The starting design was a helical minibinder of 79 residues, modelled with its first and fourth helices against the strands and adjoining loops of ubiquitin-conjugating enzyme E2 13.

Target sequence: MNSQACLLLQKQLKDLCKHPVDGFSAGLVDEKNIFEWSVTIIGPPDTLYEGGFFYAIMSFPQNYPNSPPTVRFTSDIWHPNVYPDGRVCISILHPPGDDPSGYELASERWTPVHTVESIMLSIISMLSGPNDESPANVEAAKEWREKRDEFKKKVSRCVRKSQEMF

Starting binder sequence: SREAREARALIRLVMLIIASDPEAERELGLALLRELRDSPGVREENREAVEEVIELMRRRDYKAALRRAQEVARELAAQ

Predicted complex (target, then binder):
Amino acid sequence: MNSQACLLLQKQLKDLCKHPVDGFSAGLVDEKNIFEWSVTIIGPPDTLYEGGFFYAIMSFPQNYPNSPPTVRFTSDIWHPNVYPDGRVCISILHPPGDDPSGYELASERWTPVHTVESIMLSIISMLSGPNDESPANVEAAKEWREKRDEFKKKVSRCVRKSQEMF
Amino acid sequence: SREAREARALIRLVMLIIASDPEAERELGLALLRELRDSPGVREENREAVEEVIELMRRRDYKAALRRAQEVARELAAQ
């Protein structure tokens, strides 16, 4: 039975449509499938991503909210915490479990209180402050630490490309 | 100022609507644009530009509306 997930997601979608949130917009990929969301992020002001329009898909498991969704950018984006294939790697999207590398990260992992809004605001925050200690994209993390100008150039290209897709 | 910050947030919401699903959310986009036009955070010289975005949205010319909204956003950031 997954009616809890459907009801919760339907309410969250309705709430987001009624009360727009600065920084992102959300809808469904297919109106008949509440488990696949299309989201758009506008790059936050005062970040390297400013003014870009970055598209992603959120895919929800049947047992939501017990398990987190996955978030995958379909726009090109250069960021230490985004895999080359677009998957977002931040702690709140990681299921609870053993983490021998750090207990502080375990306390920040997925809990069922997270909503689409809180997830998206966390992703927006990620754009302002990369975590380069456990990168999803090692090359981007290295550039962020050691070759900041090269990192900025690649992000700037992503921003321009995101604006040209209109 | 707070008013300027709020105006910049409004134009960002409009751009998000246009970039996402402007036909489905057209009335919300128009309502936000009217709020922006009437906002104390928008100088008189920028109000005509906001009216132009409104007209483009009414005509469903969303590509032009986004381009014009981006210009408005840059102008608001400069004030």
């Amino acid at each position: 039975m997954n009616s809890q997930a459907c009801l919760l997601l339907q309410k969250q979608l309705k709430d987001l449509c009624k009360h727009p949130v600065d920084g992102f917009s959300a809808g469904l990929v297919d109106e008949k499938n509440i488990f696949e969301w299309s989201v758009t992020i506008i790059g936050p002001p005062d970040t390297l991503y400013e003014g870009g329009f970055f598209y992603a898909i959120m895919s929800f498991p049947q047992n939501y909210p017990n398990s987190p969704p996955t978030v995958r950018f379909t726009s090109d984006i250069w960021h230490p915490n985004v895999y080359p294939d677009g998957r977002v790697c931040i702690s709140i999207l990681h299921p609870p479990g053993d983490d021998p590398s750090g207990y502080e990260l375990a306390s920040e992992r997925w809990t069922p209180v997270h909503t689409v809004e809180s997830i998206m605001l966390s992703i927006i925050s990620m754009l302002s402050g990369p975590n380069d200690e456990s990168p999803a994209n090692v090359e981007a993390a290295k550039e962020w630490r050691e070759k900041r100008d090269e990192f900025k150039k690649k992000v700037s290209r992503c921003v321009r490309k995101s604006q040209e897709m209109f | 100022s707070r008013e300027a910050r709020e105006a910049r947030a409004l134009i960002r919401l409009v751009m998000l609507i246009i970039a996402s699903d402007p036909e489905a959310e057209r009335e919300l986009g128009l309502a936000l644009l009217r709020e922006l036009r009437d906002s104390p955070g928008v100088r008189e010289e920028n109000r005509e530009a906001v009216e132009e975005v409104i007209e483009l949205m009414r005509r469903r010319d969303y590509k032009a509306a986004l381009r014009r909204a981006q210009e408005v956003a840059r102008e608001l950031a400069a004030q």

On binder helix 1, M15, L16 and A19 covered a patch around target I42 and F53, flanked by polar contacts from binder R12 and S20. From helix 4, K63 and L66 met the target's terminal F166, and L66 also lay against its F53. All structures and outcomes were computed rather than measured, with changes in binding reflecting how a prediction rated each variant's interface. Each candidate was built from, and compared with, the best design up to that point, called the reference.

## Candidate 1: R12Y

Binder R12, which formed a salt bridge with target D22 and rested on I42, was replaced by tyrosine. The candidate came out behind in the prediction and could not be placed reliably on the target. A rigid, neutral ring may have been a poor substitute for a flexible cation beside the acidic loop.

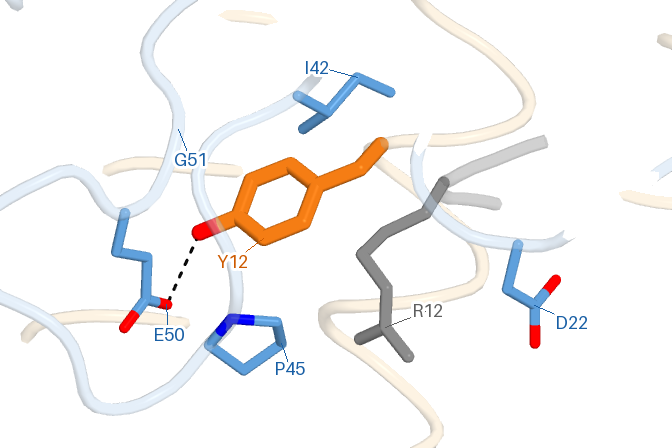
R12Y near target D22, I42 and P45, with the old side chain in gray, the new one in orange and target residues in blue. The close-ups each come from a single predicted structure, whose polar contacts are dashed; some don't hold up in repeat predictions, and the text doesn't count them.

## Candidate 2: E25K and Q70L

Two marginal contacts were altered together: binder E25, on helix 2, grazed target S25, while Q70, on helix 4, just reached target F53 and Q163. The pair came out ahead and became the reference. K25 now hydrogen-bonded to target S25, and L70 packed against F53 and Q163. Leucine plausibly extended the nonpolar cover over the aromatic ring, although the gain could not be assigned to either substitution alone.

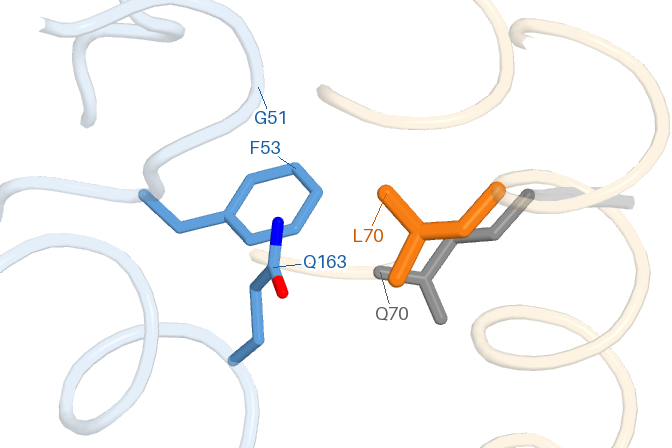
Q70L beside target G51, F53 and Q163.

## Candidate 3: L13W and L66W

Tryptophan replaced both binder L13, which lay on target P20, and L66, which touched target F53 and F166. The prediction put this candidate far behind. No dependable binding arrangement emerged, suggesting that at least one of the sites could not accommodate a bulky indole.

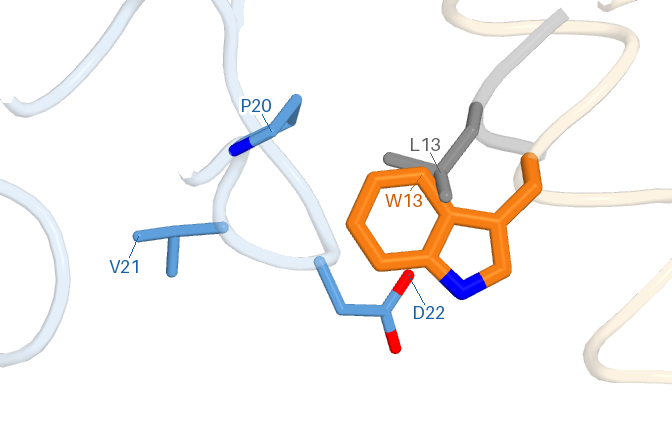
L13W beside target P20, V21 and D22.

## Candidate 4: K25S

Binder K25, the hydrogen-bond partner of target S25, was shortened to serine. This left the design far behind the reference, with its placement uncertain. Serine can also form hydrogen bonds, but it probably lacked the reach to do so from helix 2.

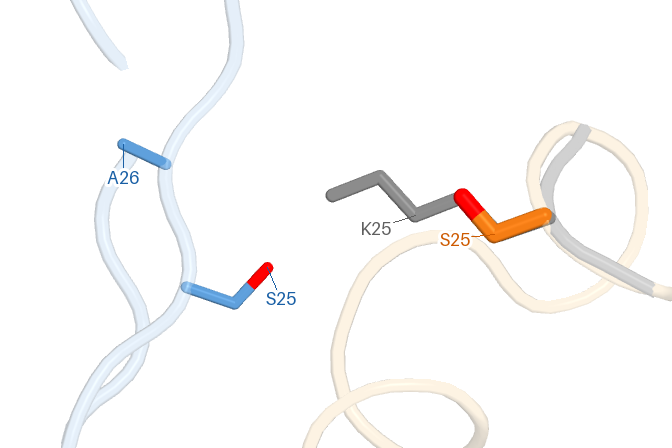
Binder K25S opposite target S25 and A26.

## Candidate 5: L70R

Arginine was introduced where binder L70 met target F53 and Q163. The candidate came out far behind, and no trustworthy complex was obtained. A charged group may have been costly to bury where leucine had supplied a compact nonpolar surface.

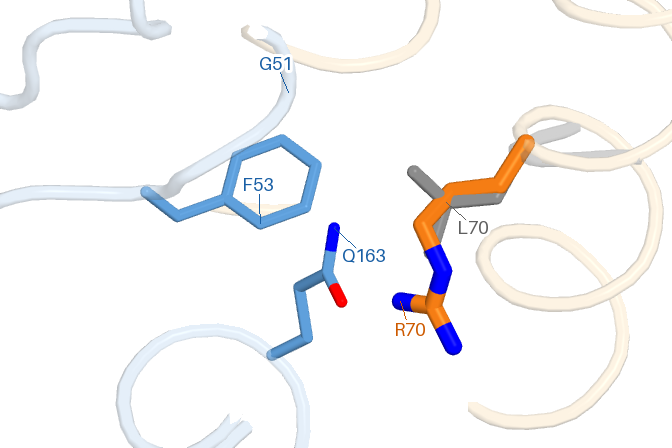
L70R with target G51, F53 and Q163.

## Candidate 6: S20T

S20T added a methyl group to the binder serine that hydrogen-bonded to target S25. In the prediction it fell far behind, without a well-defined pose. Because the hydroxyl was retained, the likelier difficulty was threonine's branching, which could crowd the target strands or turn the hydroxyl away.

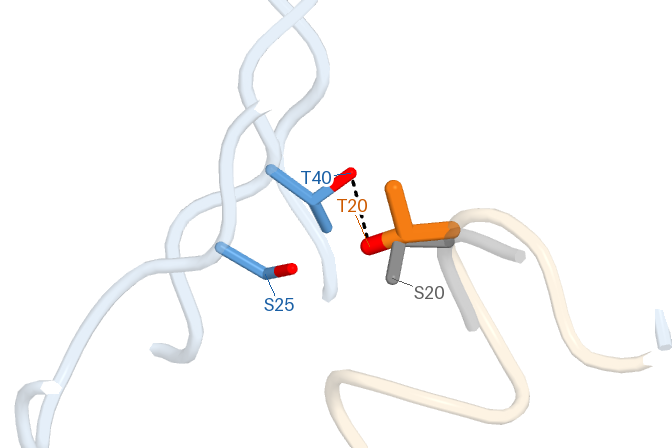
S20T facing target S25 and T40.

## Candidate 7: L16F and L66F

Two binder leucines became phenylalanine: L16, nestled among target G23, F24, S25, T40 and I42, and L66, against target F53 and F166. The result was far behind the reference and could not be positioned with confidence. Both sites stayed hydrophobic, so size or shape was the probable cause, at one site or both.

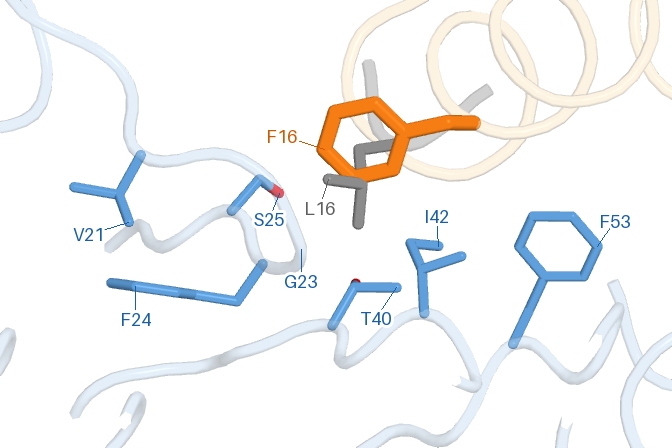
L16F among target G23, F24, S25, T40 and I42.

## Candidate 8: E6Q and L13R

On binder helix 1, E6Q neutralized a residue with no consistent target contact, and L13R replaced the leucine lying on target P20. This candidate came out ahead, and both substitutions were carried forward. Q6 still had no steady partner and R13 only brushed target D22, while binder R12 lost its salt bridge to D22 and binder A19 its contact with target F166. The contacts did not explain the gain, though a more positive helix may have suited the nearby aspartate.

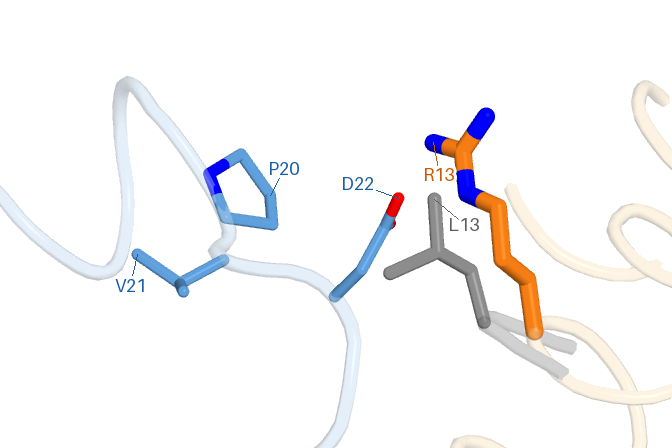
L13R next to target P20, V21 and D22.

## Candidate 9: A19K and K63R

Binder A19, which touched target F53 and hydrogen-bonded through its backbone to Y55, became lysine, while binder K63, on target F166, became arginine. The candidate came out level with the reference and was not adopted.

K19 added packing on target Y55 and F166 and hydrogen bonds to the backbone of S162 and M165, and R63 bonded to the backbone of target E164. Elsewhere, binder R12 regained its salt bridge and I18 reached target F166, but binder M15 left target I42 and binder R67 lost a hydrogen bond to the F166 backbone. These gains and losses may have cancelled.

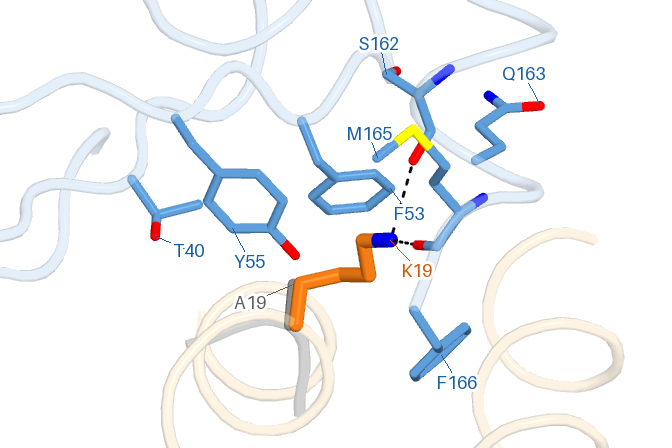
A19K with target F53, Y55, S162, M165 and F166.

## Candidate 10: L70V

Valine took the place of binder L70 against target F53 and Q163. The prediction placed it far behind. V70 still touched both residues, so the contacts alone did not account for the drop. The shorter, branched side chain may have packed less closely, and valine is also less favorable in a helix.

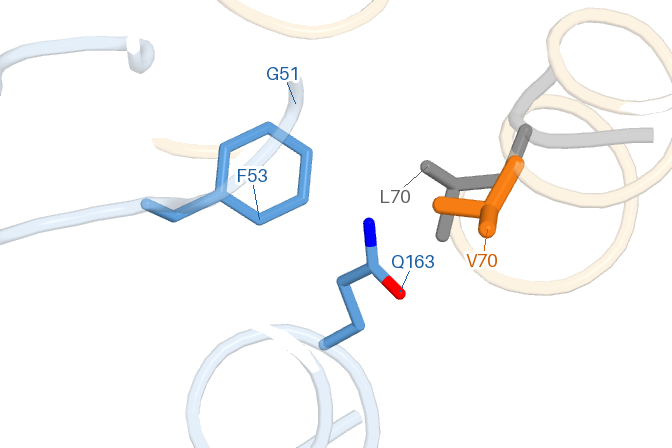
L70V beside target G51, F53 and Q163.

## Candidate 11: A19M and L70V

Methionine replaced binder A19, next to target F53 and Y55, and valine again replaced L70, next to target F53 and Q163. Together they came out far behind, with no reliable pose. Since L70V had caused a large drop by itself, little could be concluded about methionine.

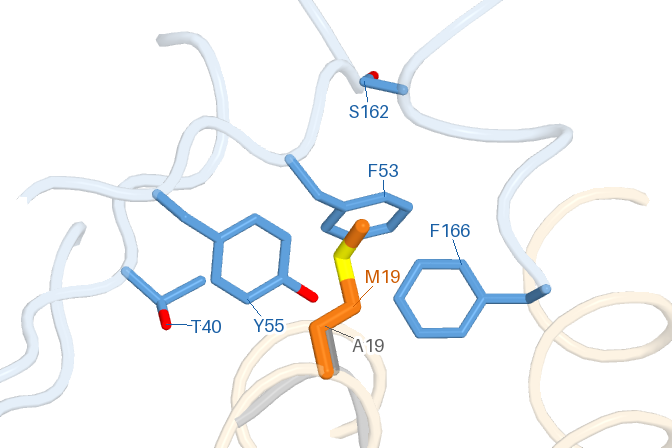
A19M, laid onto the earlier design's pose, near target F53, Y55 and F166.

## Candidate 12: A77K

Binder A77, near the end of helix 4 and without a steady target contact, was changed to lysine. The candidate came out ahead and became the reference. K77 formed a salt bridge with target E50, while binder R67 lost its hydrogen bond to the backbone of target F166. The long cation probably helped by reaching an acidic loop residue that alanine could not engage.

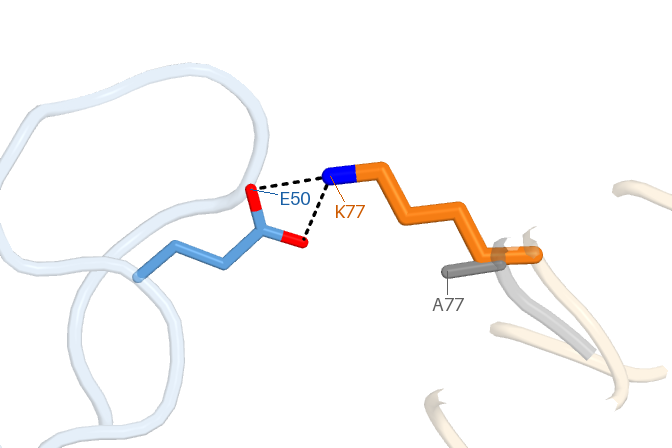
A77K opposite target E50.

## Candidate 13: L66F

Phenylalanine alone was substituted for binder L66, which contacted target F53 and F166. It finished far behind in the prediction. F66 kept both partners and added target Q163, and binder R13 formed a salt bridge with target D22. However, binder L70 lost target F53 and binder M15 lost target I42, suggesting that the larger ring disturbed the packing of both helices.

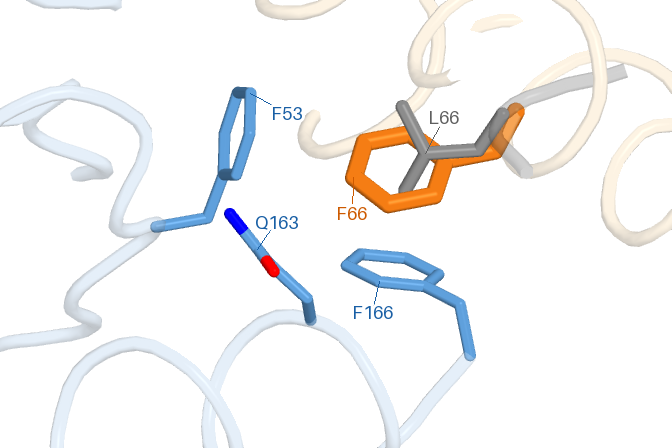
L66F among target F53, Q163 and F166.

## Candidate 14: R13I and L66A

Binder R13, in slight contact with target D22, became isoleucine, and L66, on target F53 and F166, became alanine. This pair came out far behind, and its position on the target was unresolved. Alanine probably left a gap beside the aromatic rings, although removing the charge at position 13 may also have mattered.

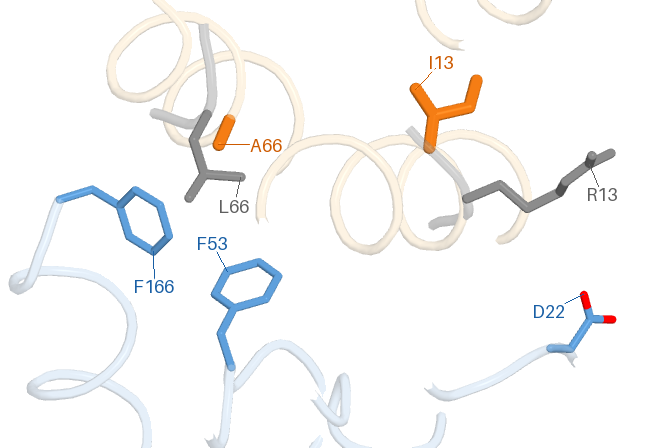
L66A and R13I, laid onto the earlier design's pose, with target D22, F53 and F166.

## Candidate 15: K63R and E75R

Arginine replaced binder K63, which lay along target F166, and E75, which had no regular partner on the target. The prediction was essentially unchanged, and the reference was retained. R63 kept the packing and added a hydrogen bond to the F166 backbone, while R75 remained unengaged. Either long cation appeared adequate at position 63, perhaps because an exposed hydrogen bond gains little over bonding to water.

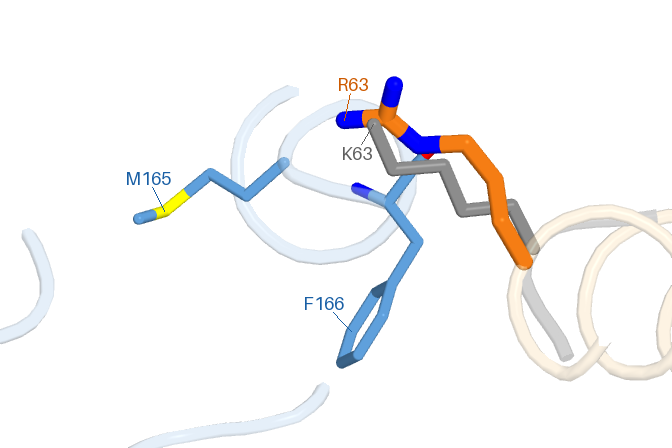
K63R beside target M165 and F166.

## Candidate 16: S20T and L70N

Threonine replaced binder S20, which in this reference bonded to target S25 and also touched T40, and asparagine replaced L70 on target F53 and Q163. The candidate fell far behind and gave no credible complex. S20T had already been costly alone, so any further penalty from a polar residue at position 70 was plausible but unproven.

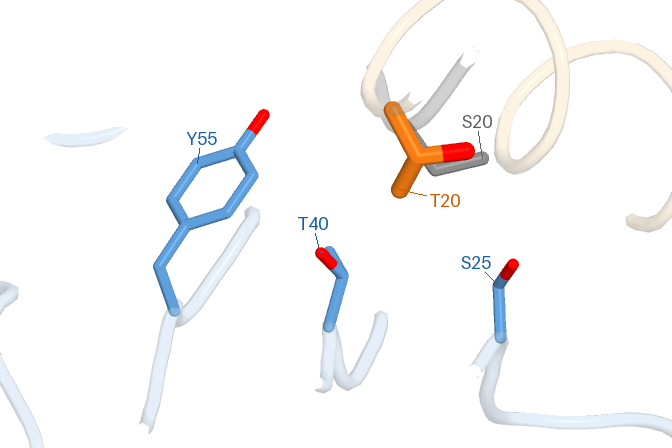
S20T near target S25, T40 and Y55.

## Candidate 17: K63Y

Binder K63 was exchanged for tyrosine at its contact with target F166. The design came out behind. Y63 still packed on F166, and binder R67 gained a hydrogen bond to the backbone of target Q163, so the contacts offered no clear cause. One possibility was that the positive charge shared by lysine and arginine suited the carboxylate at the end of the target chain.

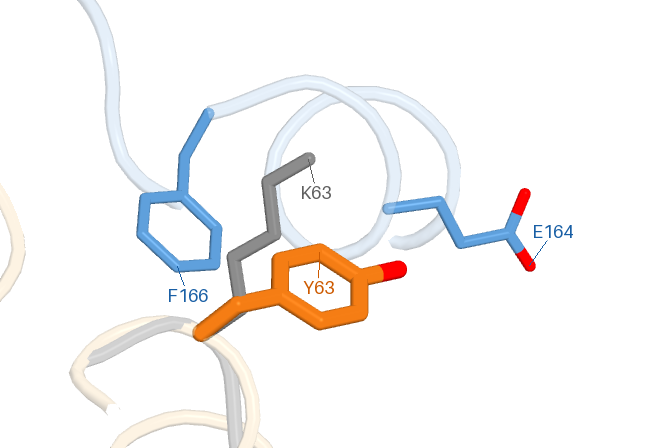
K63Y with target E164 and F166.

## Candidate 18: S20L

Leucine was placed at binder S20, which hydrogen-bonded to target S25 and lay against T40. The prediction left it far behind, with no secure placement. Leucine removed the hydroxyl and added bulk, and together with the threonine result this pointed to a tight site suited to a small polar residue.

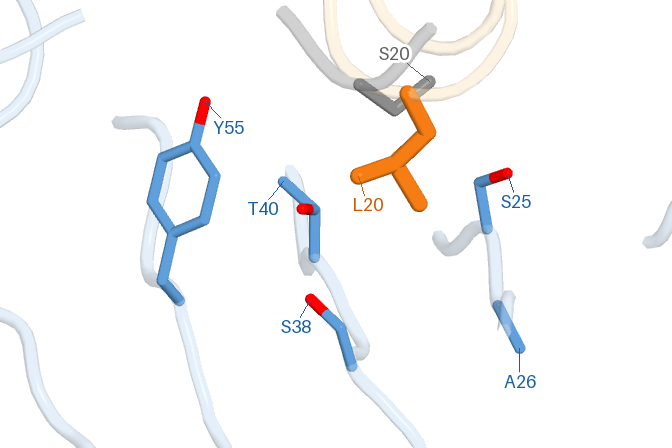
S20L near target S25, S38, T40 and Y55.

## The resulting design and its interface

The best design overall was candidate 12, which carried E6Q, L13R, E25K, Q70L and A77K. It came out far ahead of the starting design in the prediction, with a confidently modelled interface.

Final binder sequence: SREARQARALIRRVMLIIASDPEAKRELGLALLRELRDSPGVREENREAVEEVIELMRRRDYKAALRRALEVARELKAQ

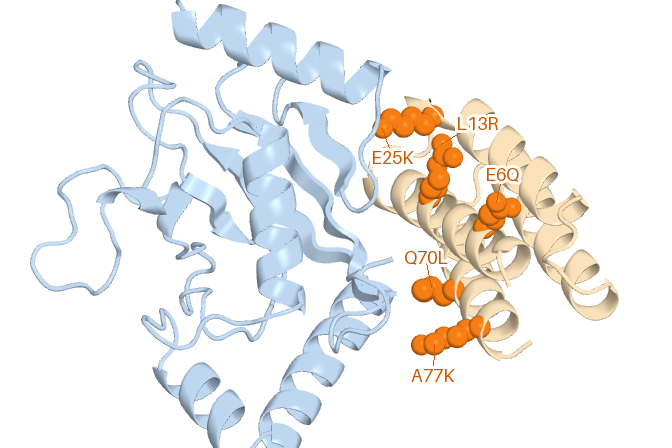
The whole final complex, with the target in pale blue, the binder in pale orange and side chains that differ from the start as orange spheres.

The predictions favored a closely fitted aliphatic core over target I42, F53 and F166, supplied by binder M15, L16 and A19 on helix 1 and L66 and L70 on helix 4. Leucine was preferred to every alternative tried at positions 66 and 70, whereas position 19 tolerated lysine when accompanied by K63R. Beside the core, they favored a small serine at binder position 20, hydrogen-bonded to target S25.

Around the edge, the predictions favored long, positively charged binder residues: R12 on target I42 and P45, lysine at position 25, lysine or arginine at 63 against target F166, and K77 paired with target E50. They disfavored aromatic replacements at binder positions 12, 63 and 66, added bulk at 20, shortening to serine at 25, and arginine or valine at 70. Additional contacts did not by themselves improve predicted binding, particularly when they came at the expense of the packing on target I42 and F53.